Designing an antibody against a DUF4440 domain-containing protein

A threonine sits on a loop of this target, a DUF4440 domain-containing protein from Exiguobacterium, beside strands that offer isoleucines, an alanine and several polar side chains. Our binder is an antibody Fv directed at this patch. All structures here are predicted, and every verdict on binding is computed from them, not measured.

Target: METINLKQLSDERAALQVKGDLDAMRGIMHDEFRYVDSSGRQFDKETFLDQFVDPASVQWITQETVTFDETVAGEIALVQLLLEERFILGTNAYEGRFWVLHVYVKQEDTWLWQGGQSTMIHEV

Starting binder: VH: QVQLVQSGAEVKKPGASVKVSCKASGYTFTIYLTHWVRQAPGQGLEWIGEFRLKRGEANYNEKFKSKATMTVDTSTNTAYMELSSLRSEDTAVYYCASVDFSGSGHFRLYWGQGTLVTVSS VL: DIQMTQSPSSLSASVGDRVTITCSASSSDITNYWYQQKPGKAPKLLIYDASNLQSGVPSRFSGSGSGTDYTFTISSLQPEDIATYYCQQSNDETATFGQGTKVEIK

Binder residues carry HC (heavy chain) or LC (light chain), numbered sequentially along each chain; all others are the target's. Each mutant is made from, and compared with, the best design so far, called the reference.

Problem: A colleague thinks HC E50A with HC F101L binds more poorly than the starting design. Do the predictions agree?

Solution: No, it is predicted to bind more strongly, and becomes the reference. In CDR-H2, HC A50 gives up the glutamate's contact with target T91, while HC H35 and HC N59 now reach that threonine. In CDR-H3, HC L101 keeps target I61 and A93 but trades R86 and E95 for I88. Leucine plausibly suits this aliphatic patch, though either mutation could be responsible.

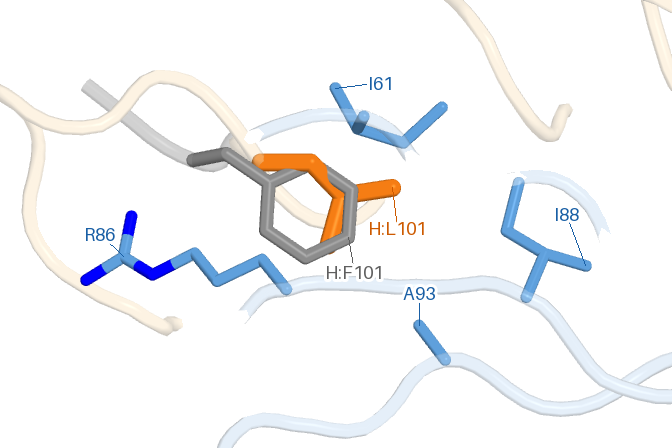
HC F101L near target I61, R86, I88 and A93, with the old binder laid onto the new pose, the old side chain gray, the new orange and target residues blue. Each close-up shows one of several predicted models, with close polar atoms joined by dashes; the text follows the consensus of the predictions, so the two can differ.

Problem: Can HC L101Y with HC F107Y out-bind the reference?

Solution: No, it is predicted to fall far short. In the reference, HC L101 lies against target I61, I88 and A93, and HC F107 against R86, A93, Y94 and E95. The mutant cannot be placed reliably, so its contacts are unknown. Extra bulk or buried hydroxyls in CDR-H3 may be the trouble.

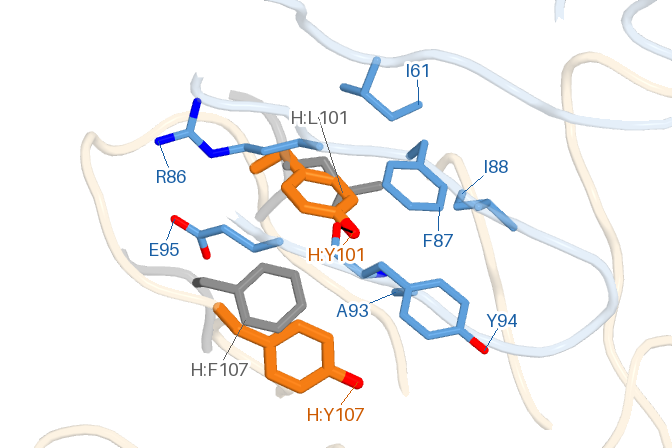
HC L101Y and HC F107Y near target I61, R86, I88, A93, Y94 and E95.

Problem: How does HC V99Y affect the bound state?

Solution: The modelled bound state is stabilised, and this mutation is carried forward. Both side chains touch target A93 from CDR-H3, but a ring may cover the small alanine more fully. HC L33 also gains contact with target T91, although backbone hydrogen bonds from HC S102 to target R86 and LC N91 to target T91 disappear.

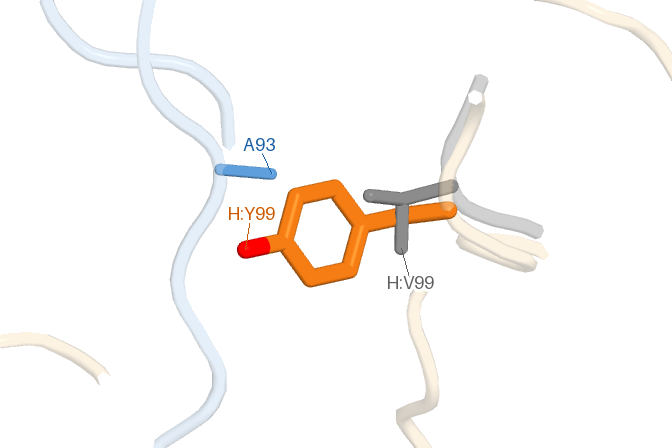
HC V99Y beside target A93.

Problem: Is HC L33S harmful or helpful to the complex?

Solution: Very harmful, by prediction, and no dependable pose emerges. From CDR-H1, HC L33 spans target I88, T91, N92 and A93. A small polar serine probably cannot fill that space, and as this mutation comes alone, it shows how much the leucine matters.

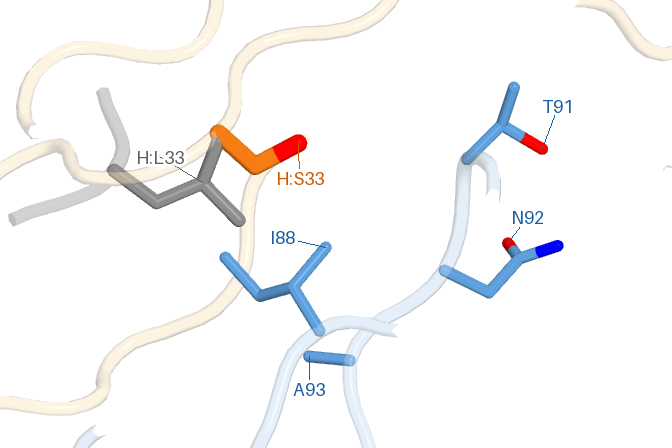
HC L33S near target I88, T91, N92 and A93.

Problem: Does HC R52E with LC E93K tighten or loosen the modelled complex?

Solution: Neither; it is about unchanged, and the reference stays. HC R52 in CDR-H2 only grazes target Q59, I88 and G90, whereas the glutamate hydrogen-bonds to Q59 and touches G90. LC 93 in CDR-L3 merely brushes target T91 with either charge. These target neighbours are uncharged, which may be why the reversals matter little.

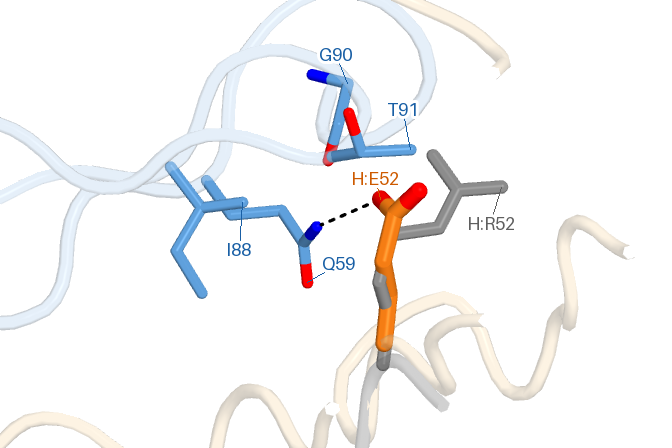
HC R52E near target Q59, I88, G90 and T91.

Problem: Is HC R55I with LC S90H predicted to be better, worse or a tie?

Solution: Better, and it becomes the reference. In CDR-H2, HC I55 loses the arginine's hydrogen bond to the backbone of target A56, keeps Q59 and settles against P55, a natural nonpolar partner. In CDR-L3, LC H90 retains the serine's hydrogen bond to target N92 and adds contact with it. Closer packing at either place could explain the gain.

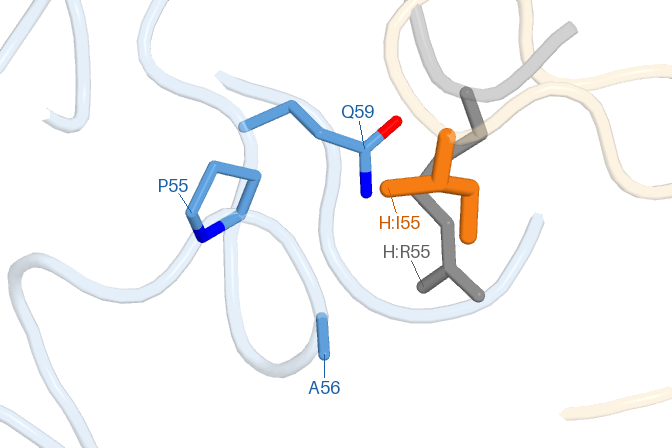
HC R55I near target P55, A56 and Q59.

Problem: Our colleague expects LC T94N to bind more poorly than the reference. Is that the prediction?

Solution: No, predicted binding is comparable, so the reference stands. The CDR-L3 threonine hardly reaches target T91 and the asparagine has no lasting contact, so little seems to be at stake.

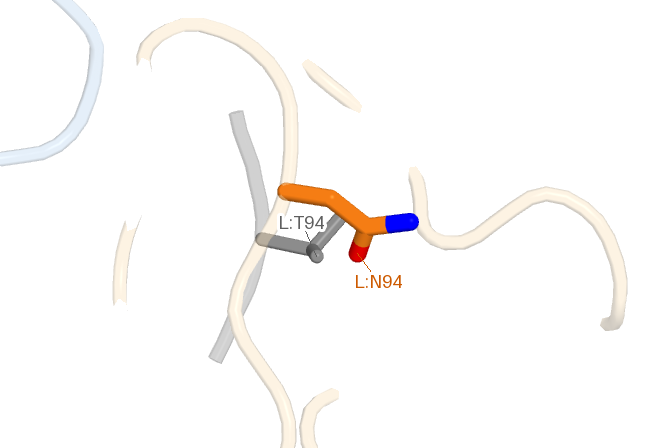
LC T94N, with no target residue near enough to draw.

Problem: Can HC I55W with HC G103T out-bind the reference?

Solution: No, it is predicted to be much weaker. HC W55 meets target P55 and Q59 as isoleucine does, and HC 103 in CDR-H3 stays only marginally in touch with target R86. HC K54 loses target I61, and LC D92 loses its backbone bond to target T91. Tryptophan may crowd its site, or CDR-H3 may need glycine's flexibility; the contacts do not settle it.

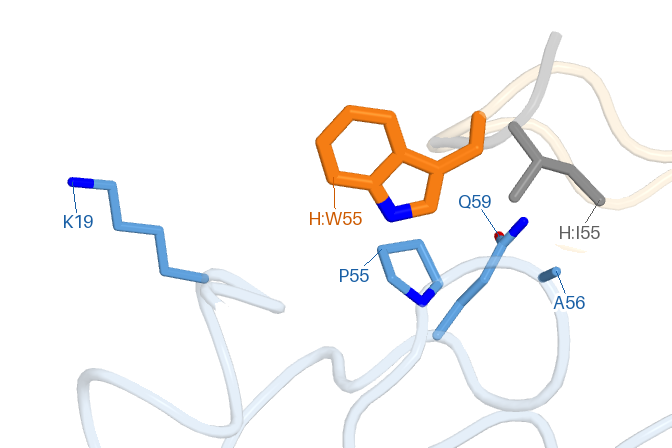
HC I55W near target K19, P55, A56 and Q59.

Problem: What does HC R52Y do to the bound state?

Solution: The modelled bound state is essentially unaltered, and the arginine stays. Here arginine touches target I88; tyrosine adds Q59 and G90, with a hydrogen bond to the G90 backbone. But HC L33 and HC A50 lose target T91 and HC I55 loses target Q59, so gains and losses may cancel.

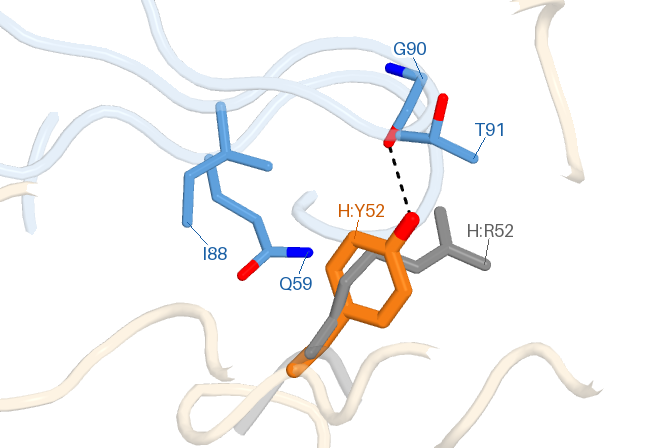
HC R52Y near target Q59, I88, G90 and T91.

Problem: Is LC D92Q harmful or helpful?

Solution: Neither; it is predicted to be roughly neutral and is not kept. Both residues bond to target T91 through the CDR-L3 backbone, which probably makes the side chain secondary.

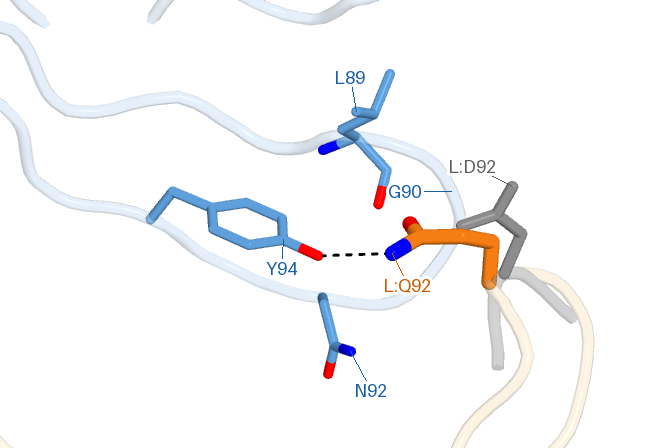
LC D92Q near target L89, G90, N92 and Y94.

Problem: Does HC N59V with HC Y99F tighten or loosen the modelled complex?

Solution: Neither, so the reference holds. HC V59 in CDR-H2 still touches target T91, and HC F99 still covers target A93, while other contacts around T91 reshuffle. This suggests that the ring at HC 99 matters more than its hydroxyl.

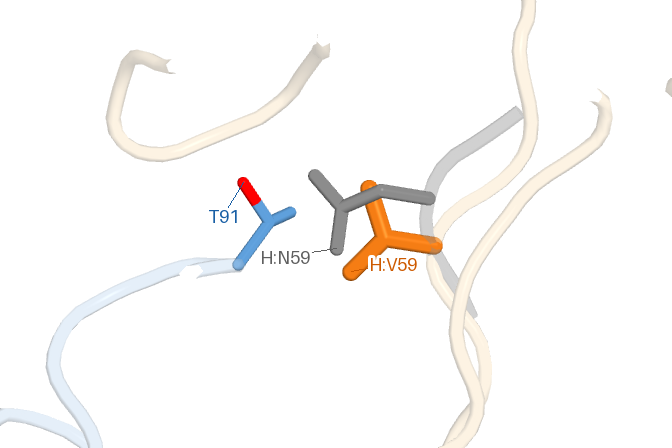
HC N59V beside target T91.

Problem: Better, worse or tie: what is predicted for HC G105S with LC T94P?

Solution: A tie, and neither is kept. HC 105 in CDR-H3 bonds to target R86 through its backbone, which serine can also do. LC P94 gives up only a faint contact with target T91. Backbone bonds from HC S102 and LC D92 vanish without evident cost.

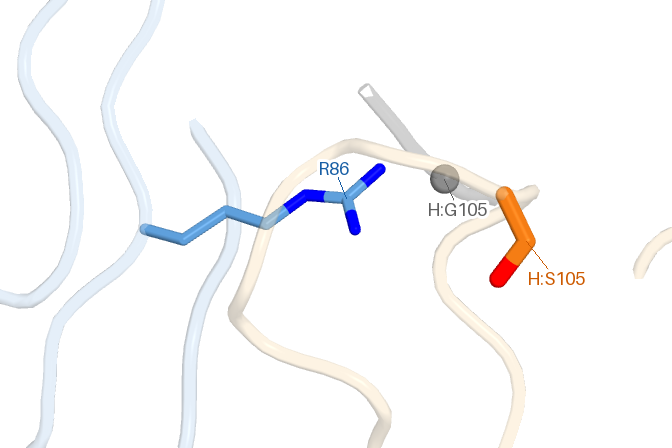
HC G105S beside target R86.

Problem: Our colleague suspects that HC R52H with LC D49V binds more poorly than the reference. Do the predictions bear this out?

Solution: No, predicted binding is stronger, and this is the new reference. HC H52 exchanges contact with target I88 for a hydrogen bond to Q59. In CDR-L2, LC V49 rests against target Y94, where aspartate made no stable contact. HC H35 moves its hydrogen bond from target T91 to N92. The new nonpolar contact is an attractive explanation, since the earlier glutamate also bonded to Q59 without gain, but neither mutation is isolated.

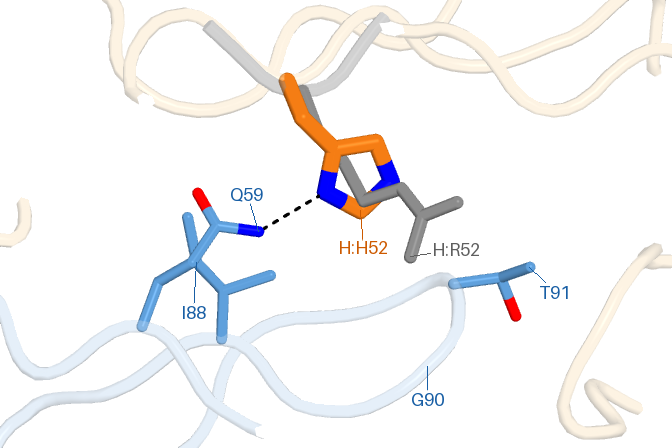
HC R52H near target Q59, I88, G90 and T91.

Problem: Can HC H52N with HC L101F out-bind the reference?

Solution: No, it falls short in the prediction. HC N52 keeps the bond to target Q59 and touches I88. HC F101 keeps leucine's partners and adds target F87 and a backbone bond to T62. Yet HC H35 loses its bond to target N92, HC I55 leaves target P55, and LC H90 loses its bond to the backbone of target T91. The larger ring may be displacing its neighbours.

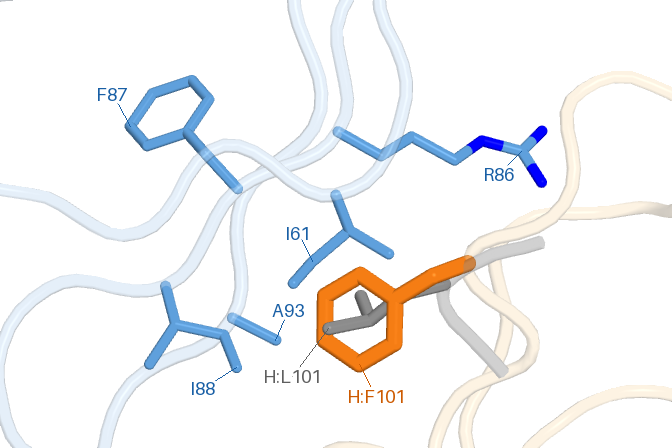
HC L101F near target I61, R86, F87, I88 and A93.

Problem: How does HC Y32I with LC N91S affect the bound state?

Solution: The modelled bound state is destabilised, so both are dropped. HC I32 in CDR-H1 still touches target I61, and LC S91 in CDR-L3 keeps the backbone bond to target T91. The cost may be indirect: HC L101 loses target R86, and LC H90 loses its bond to the T91 backbone.

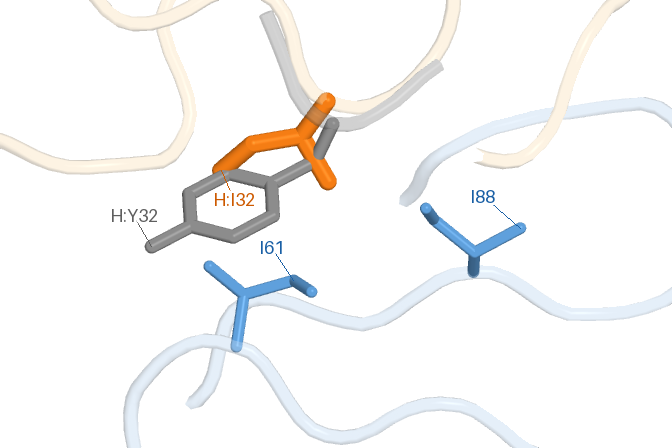
HC Y32I near target I61 and I88.

Problem: Is HC Y99S with LC E93H harmful or helpful?

Solution: It is predicted to be severely harmful. HC S99 scarcely reaches target A93, while LC 93 remains at the fringe of target T91. HC H35 also loses its bond to target N92. The missing ring is the likelier cause, given that tyrosine improves on valine and phenylalanine is tolerated.

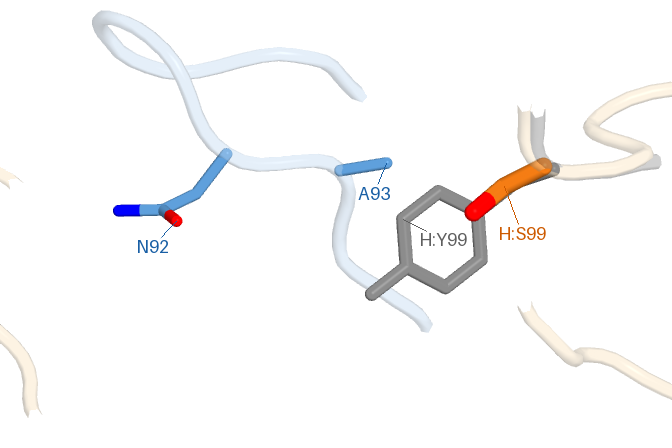
HC Y99S near target N92 and A93.

Problem: Does HC L101F with LC H90G tighten or loosen the modelled complex?

Solution: It loosens it, and the reference stays. LC H90 hydrogen-bonds to target T91 and lies against T91 and N92, which glycine only skims. HC F101 keeps leucine's partners and bonds to target R86 through its backbone, but HC D100 loses its own bond there, and HC H35 again loses target N92. Either mutation could contribute.

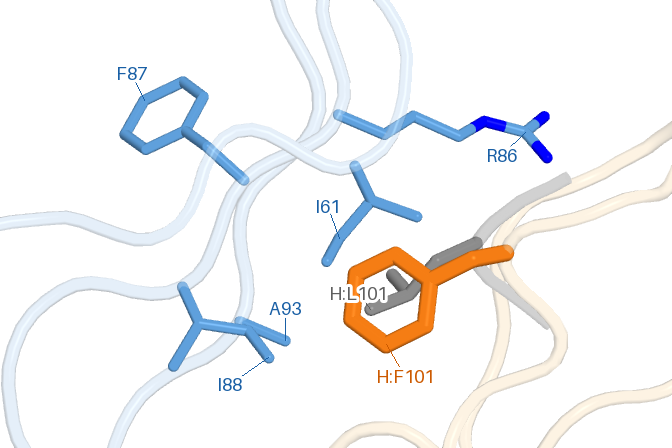
HC L101F near target I61, R86, F87, I88 and A93.

The best design overall carries HC E50A, R52H, R55I, V99Y and F101L, with LC D49V and S90H. It is predicted to bind far better than the start, with a confidently modelled interface.

Final binder: VH: QVQLVQSGAEVKKPGASVKVSCKASGYTFTIYLTHWVRQAPGQGLEWIGAFHLKIGEANYNEKFKSKATMTVDTSTNTAYMELSSLRSEDTAVYYCASYDLSGSGHFRLYWGQGTLVTVSS VL: DIQMTQSPSSLSASVGDRVTITCSASSSDITNYWYQQKPGKAPKLLIYVASNLQSGVPSRFSGSGSGTDYTFTISSLQPEDIATYYCQQHNDETATFGQGTKVEIK

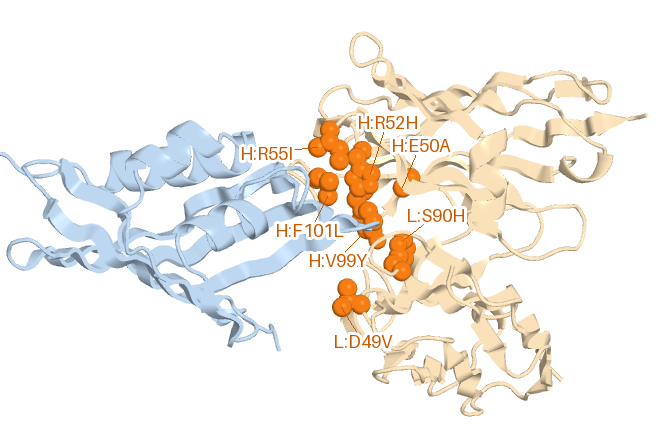
The final complex, with the target pale blue, the binder pale orange and side chains that differ from the start as orange spheres.

What, then, does this target want? The predictions favor nonpolar cover over target I61, I88 and A93: leucine at HC 33, an aromatic ring at HC 99, and leucine at HC 101, with HC Y32 and HC F107 alongside. Around target T91 and N92 they favor hydrogen-bonding side chains, as at LC H90, HC H35 and LC Y33. At the edges, the favored designs place HC I55 against target P55, LC V49 against target Y94 and HC H52 by target Q59, though each arrives with a second mutation.

The predictions argue against serine at HC 33 and, less directly, at HC 99. Aromatics at HC 101, tryptophan at HC 55 and glycine at LC 90 also fare poorly, always in pairs that leave the blame uncertain. Changes at LC 92, LC 94 and HC 105, which touch the target faintly or through backbone, offer little predicted gain.